# Nanobody mutations against a DUF306 domain-containing protein

Target, a DUF306 domain-containing protein: MAVGAAAGALLLCGCDSPPGEDAPDPEGTWGSREPGHPELTLEADGRAHGTDGCNQFTGSWYLADTEITFVDMTSTLMACENVDDWFADAATATIDDDTMHCFDAAGREIGTLPRQG

Starting nanobody, numbered sequentially: QVQLVESGGGLVQAGGSLRLSCAASGSIFSRSRMGWYRQAPGKERELVAAIAASGMISYADSVKGRFTISRDNAKNTVYLQMNSLKPEDTAVYYCNFRRPLGDYPYKEGETYWGKGTPVTVSS

Structure prediction before any mutation:
Amino acid sequence: MAVGAAAGALLLCGCDSPPGEDAPDPEGTWGSREPGHPELTLEADGRAHGTDGCNQFTGSWYLADTEITFVDMTSTLMACENVDDWFADAATATIDDDTMHCFDAAGREIGTLPRQG
Amino acid sequence: QVQLVESGGGLVQAGGSLRLSCAASGSIFSRSRMGWYRQAPGKERELVAAIAASGMISYADSVKGRFTISRDNAKNTVYLQMNSLKPEDTAVYYCNFRRPLGDYPYKEGETYWGKGTPVTVSS
């Protein structure tokens, strides 16, 4: 009854794990609904949209291994005082549980976005 | 210290194209947000295109589809490709540079300007 050591080895031959809790799940909405804070929605078809707290943006995303890359991002052209619009500089991201860690083009972490539940 | 040098302006017929360049000095160009503004005689300066360090791009409605902003971090240069030019695009074009968040993003006047490059579009 307690002899199950062989089951793990068979899974190594299968490279097609279903999406879910074993892999990053970027789809959904991240950040805050509060004005002046970033909110990012990643759609299943690869579209991205949201706000950096000041401007609204649209674009695309893809996941390679564990890294999310934002591509073809465009935004509105407003100036906002007293808004930390750090997400505008985000180029990539990774997910750790319910936290998205965002990085600039130089690979420096510049902020985090909580998953909206 | 940041120095910005615009080039590529000139006289062109309507429907023509020009490519503006803005060479920047300074150790933090790749982390900066860059923009192109223009000012026609008797008018206020207006932002026409911007590009963030991430590559995120925005355009004014008046130039969308005709102008393309890009940056080359290896050359510390931002470009503005202007196609399908119209007489109303006549202006002095300025590039500007805003420092990354945490330097001066919310301080009044912490924007660096070039001297401008004039563009004239004849009808």

All structures and binding effects described here are computed predictions, not measurements.

## R33H/S54V/Y106I

Once R33H/S54V/Y106I is made, the predicted interaction is weaker than for the starting design, which remains the reference. The mutant has no reliable pose. It gives up Arg33, which forms salt bridges with target Asp85 and Asp89, and Ser54, which hydrogen-bonds to the backbone of target Ala88. Histidine, shorter and mostly neutral, probably replaces arginine poorly.

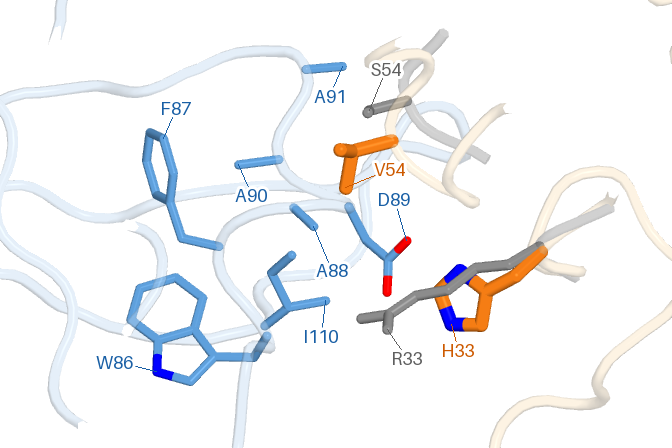
S54V and R33H are overlaid on the reference pose near target Ala88 and Asp89, with old side chains gray, new ones orange and target residues blue. The close-ups each come from a single predicted structure, whose polar contacts are dashed; the text counts only contacts that most of the models share.

## I57V/S58R/L101F

Modeled next is I57V/S58R/L101F, which appears to impair binding. In the reference, Ile57 pairs its backbone with target Met73 and Ser75, while Ser58 rests against target Ser75 and Leu77. Arginine may be too bulky there, although the mutant's placement is uncertain.

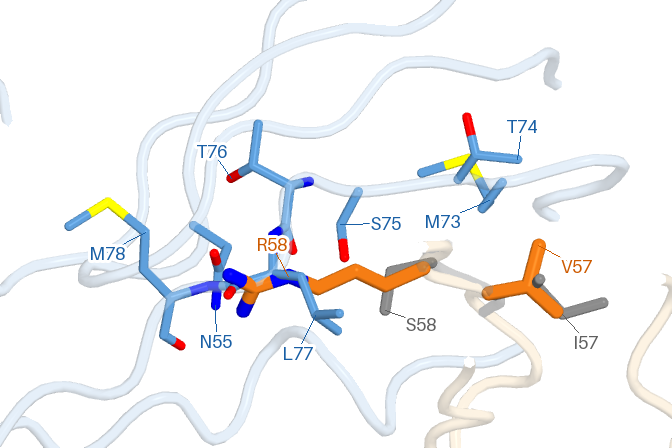
S58R and I57V are overlaid on the reference pose near target Met73, Ser75 and Leu77.

## A52K/S54A/P100R

Introducing A52K/S54A/P100R increases predicted affinity, and this mutant becomes the reference. Where Pro100 in CDR3 has no lasting contact, Arg100 forms salt bridges with target Asp84, Asp85 and Asp89. In CDR2, Lys52 packs against target Ala88, and Ala54 loses the serine's hydrogen bond but lies against target Asp89 and Ala91. Charge complementarity plausibly helps, though no mutation is isolated.

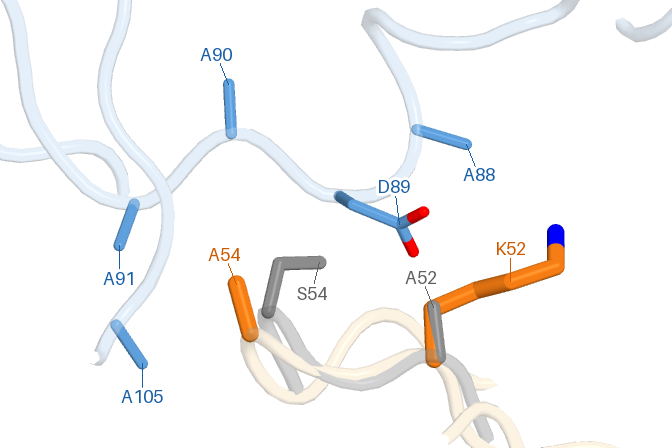
S54A and A52K are shown with target Ala88, Asp89 and Ala91.

## M56L/Y59S/R100Y

The M56L/Y59S/R100Y mutant looks like a large step backward in predicted binding. No dependable pose emerges. Tyrosine cannot keep Arg100's salt bridges, and branched leucine may fit poorly where flexible Met56 nestles among target Phe57, Met73, Thr74, Ser75 and Ala88.

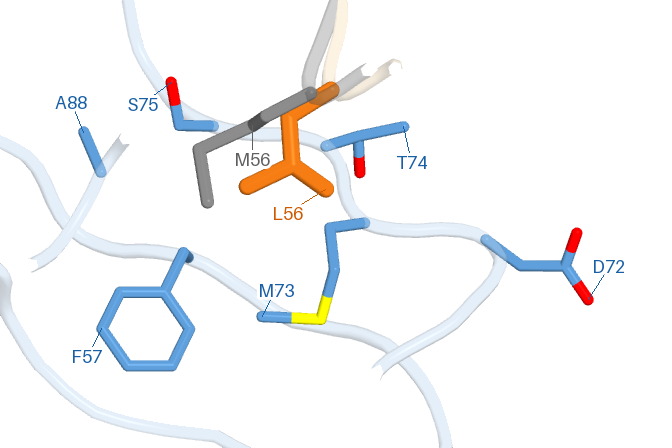
M56L is overlaid on the reference pose near target Phe57, Met73 and Ala88.

## I57D/S58P/Y59R

Relative to the reference, I57D/S58P/Y59R greatly weakens the modeled association. The mutant cannot be placed reliably. In the reference, Ser58 hydrogen-bonds to target Ser75. Proline lacks both the hydroxyl and the backbone amide hydrogen, and may also distort the backbone pairing of binder residue 57.

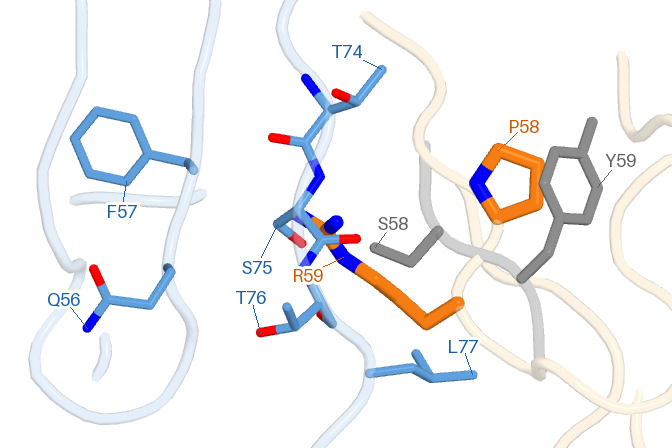
S58P and Y59R are overlaid on the reference pose near target Ser75 and Leu77.

## A50M/A54V/Y106H

With A50M/A54V/Y106H, predicted binding comes out much weaker than for the reference. Binder Ala50 grazes target Leu77, and Ala54 sits against target Asp89 and Ala91. Larger side chains may crowd these sites, but the mutant's pose is too uncertain to confirm this.

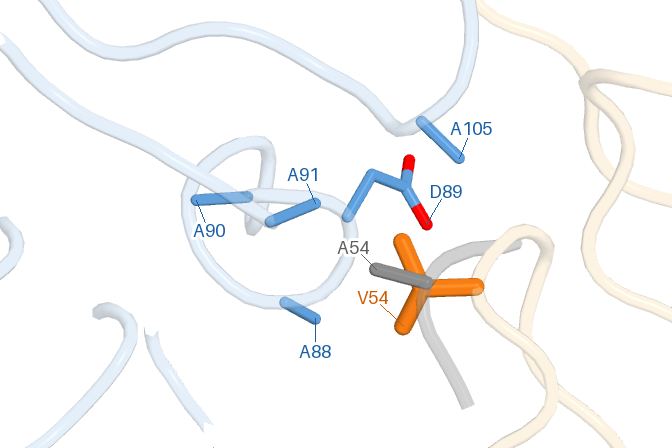
A54V is shown with target Asp89, Ala90 and Ala91.

## R33K/M56Y/S58H

Once R33K/M56Y/S58H is made, the computed interaction is severely undermined. No clear pose remains. Lysine keeps Arg33's charge but lacks the guanidinium group that engages target Asp85 and Asp89. The rings replacing Met56 and Ser58 may also fit badly around target Ser75.

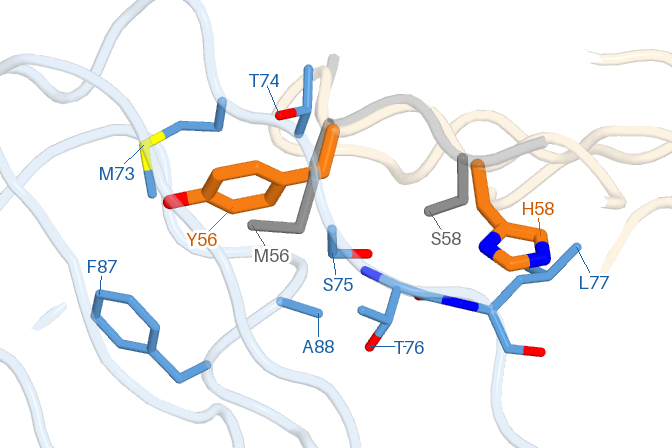
M56Y and S58H are overlaid on the reference pose near target Met73, Ser75 and Leu77.

## R33I/R100K/D103S

In the model, R33I/R100K/D103S appears to impair binding sharply. Both arginines facing the target's aspartate cluster are replaced, and the pose is unresolved. Their loss probably matters more than that of Asp103, which only brushes target Arg108.

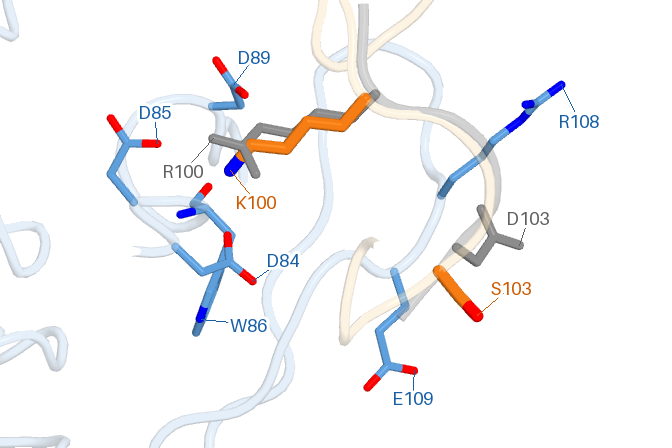
R100K and D103S are overlaid on the reference pose near target Asp84, Asp85 and Arg108.

## R33Y/M56I/D103S

Introducing R33Y/M56I/D103S greatly decreases predicted affinity. Tyrosine removes the charge paired with target Asp85 and Asp89, and isoleucine may not reproduce Met56's reach toward target Phe57. Without a trustworthy pose, both explanations remain tentative.

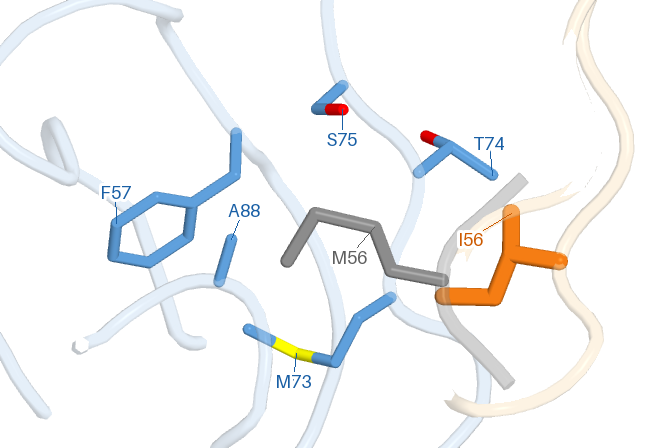
M56I is shown with target Phe57, Met73 and Ala88.

## R33P/A50S/Y106H

The R33P/A50S/Y106H mutant looks like a major setback in the prediction. Its placement is unreliable. Binder Ala50 and Tyr106 make little or no contact in the reference, so losing Arg33's salt bridges and its hydrogen bond to the backbone of target Asp85 seems the likelier cause.

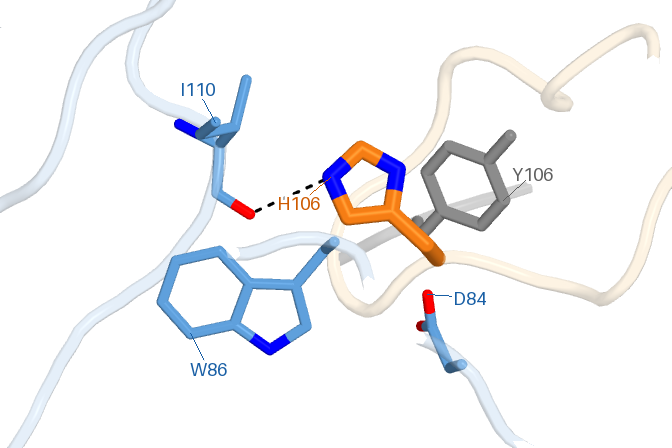
Y106H is shown with target Asp84, Trp86 and Ile110.

## R33D/Y59L/Y104F

Relative to the reference, R33D/Y59L/Y104F markedly weakens the predicted association. No convincing pose is found. An aspartate replacing Arg33 would probably repel target Asp85 and Asp89. Phenylalanine is a milder change, keeping the ring of Tyr104, which lies against target Glu109, Ile110 and Gly111.

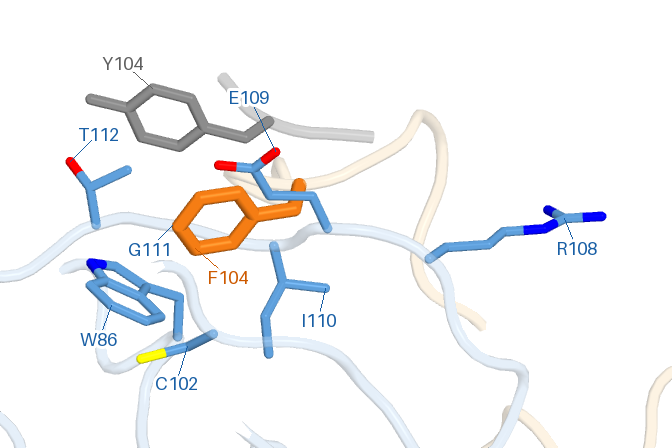
Y104F is overlaid on the reference pose near target Glu109, Ile110 and Gly111.

## R31Y/R33W/R100I

With R31Y/R33W/R100I, computed binding comes out far weaker. The pose is undetermined. In the reference, Arg31 pairs with target Asp104, and Arg33 and Arg100 engage the aspartate cluster. Uncharged replacements presumably leave these acidic groups without partners.

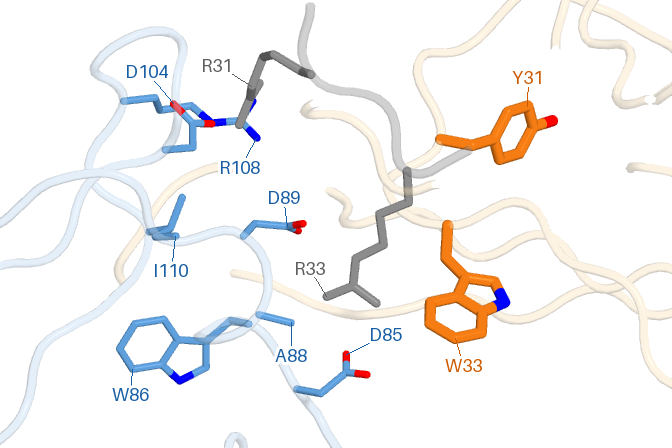
R33W and R31Y are shown with target Asp85, Asp89 and Asp104.

## R31I/D103G/Y106R

Once R31I/D103G/Y106R is made, the modeled interaction is badly undermined. Isoleucine cannot keep Arg31's salt bridge to target Asp104, but it also removes a like charge near target Arg108. Glycine might loosen CDR3, yet the pose is uncertain and the contacts do not explain so large a loss.

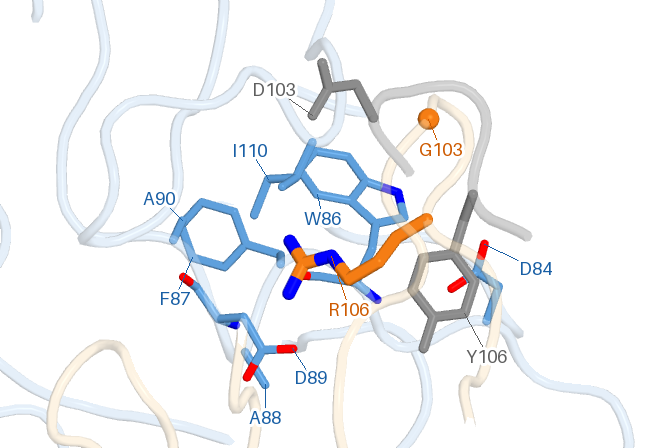
Y106R and D103G are overlaid on the reference pose near target Asp84, Trp86 and Ile110.

## I57S/P105G/Y106F

Modeled here is I57S/P105G/Y106F, which appears to enhance binding and becomes the reference. Ser57 keeps the hydrogen bonds to target Met73 and Ser75, which use only backbone atoms. Gly105, like the proline, makes no stable contact, Phe106 just reaches target Asp84, and Tyr104 loses its packing against target Ile110. These contacts leave the gain unexplained.

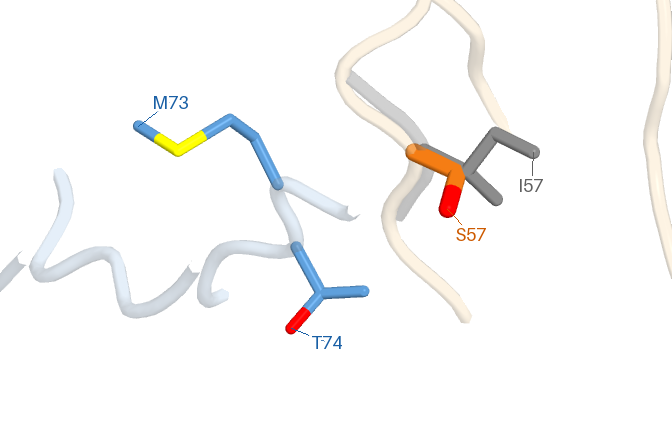
I57S is shown with target Met73 and Thr74.

## R31S/Y59K/E108D

Introducing R31S/Y59K/E108D leaves predicted affinity about unchanged, and the reference is kept. There, Arg31 no longer bridges to target Asp104 and sits near the like-charged target Arg108, so serine may sacrifice little. Binder residue 59 still skims target Leu77, and binder residue 108 still lacks a steady partner.

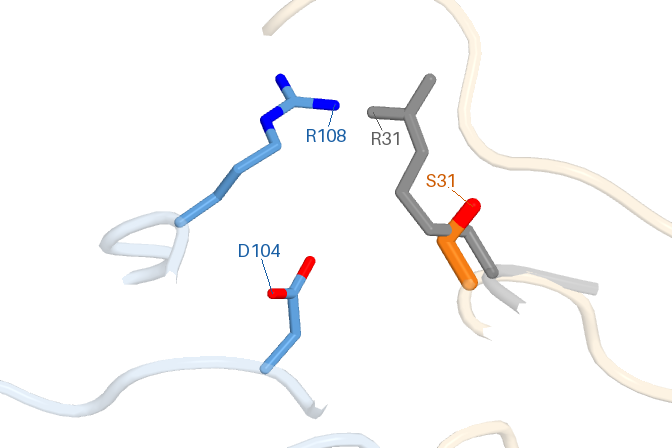
R31S is shown with target Asp104 and Arg108.

## R33Y/R100Q/D103L

The R33Y/R100Q/D103L mutant looks like a steep decline in predicted binding. It has no credible pose. Besides Arg33, it loses Arg100, which in this reference pairs with target Asp84 and leans on target Trp86. Neutral polar residues seem inadequate substitutes for the two charges.

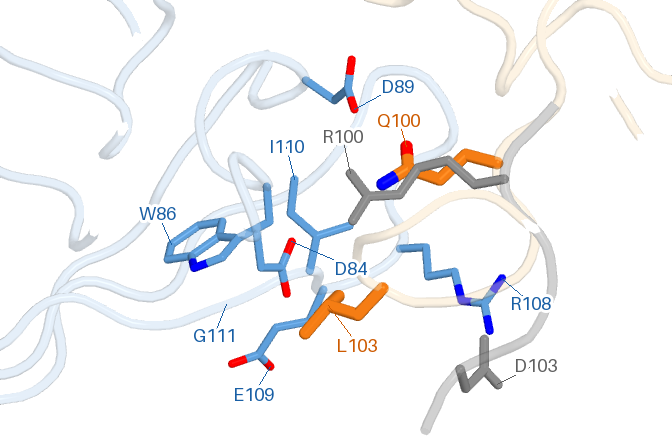
D103L and R100Q are overlaid on the reference pose near target Asp84, Trp86 and Arg108.

## G55E/S57V/Y59F

Relative to the reference, G55E/S57V/Y59F greatly weakens the computed association. Binder Gly55 lightly touches target Met73. Glutamate could crowd that spot or strain the CDR2 turn, and valine might disturb Ser57's backbone pairing, but the pose is too doubtful to tell.

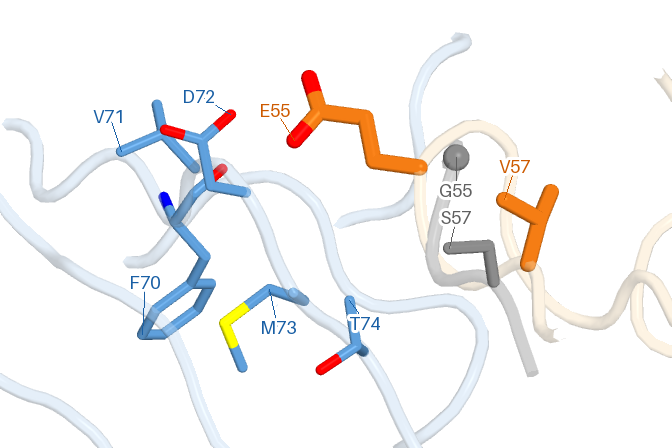
S57V and G55E are shown with target Asp72, Met73 and Thr74.

## Y59K/R99E/G109Y

With Y59K/R99E/G109Y, predicted binding comes out stronger, and the mutant becomes the reference. Lys59 grazes target Leu77 as tyrosine does, Glu99 stays out of steady contact, and Tyr109 newly brushes target Asp89. Elsewhere, Tyr104 regains target Ile110 and Lys107 packs against target Asp84, while Arg100 leaves target Trp86. The benefit may therefore be indirect, through a shift in CDR3.

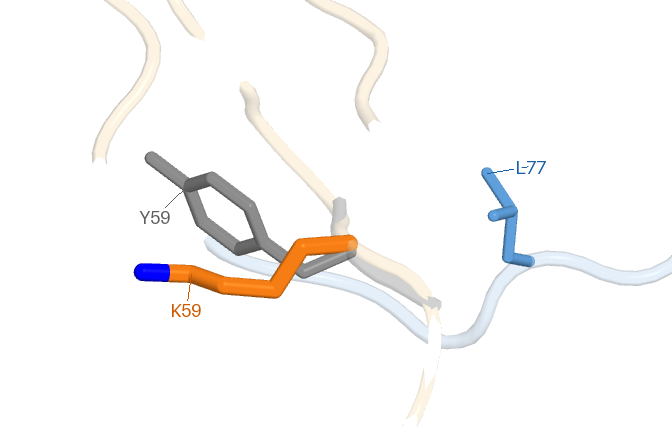
Y59K is shown with target Leu77.

## The resulting design and what the predictions favor

The best design carries A52K/S54A/P100R, I57S/P105G/Y106F and Y59K/R99E/G109Y. It is predicted to bind far better than the start, with a confidently modeled interface.

Final sequence: QVQLVESGGGLVQAGGSLRLSCAASGSIFSRSRMGWYRQAPGKERELVAAIKAAGMSSKADSVKGRFTISRDNAKNTVYLQMNSLKPEDTAVYYCNFRERLGDYGFKEYETYWGKGTPVTVSS

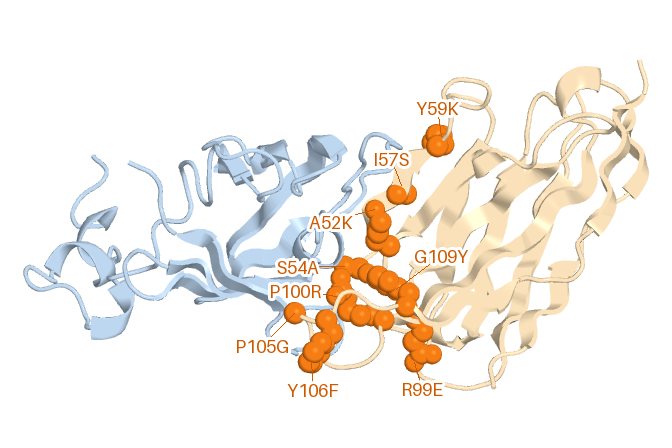
The final complex shows the target in pale blue, the binder in pale orange and side chains that differ from the start as orange spheres.

The predictions favor positive charge facing the target's aspartates: binder Arg33 against target Asp85 and Asp89, and binder Arg100 against target Asp84. Every mutant replacing either arginine fares worse, even with lysine, although each carries other mutations too. CDR3 adds a salt bridge from Asp103 to target Arg108, aromatic packing of Tyr104 against target Ile110, and a hydrogen bond from Lys107 to the backbone of target Val83.

In CDR2, the models favor flexible, hydrophobic Met56 beside target Phe57 and Met73, backbone pairing through Ser57, and Lys52 against target Ala88. Small residues appear to suit binder positions 50, 54, 55 and 58, whereas position 31 tolerates serine and position 59 lysine. The predictions argue against removing the charges at 33 and 100, substituting Met56, or putting bulk or proline at the small CDR2 positions.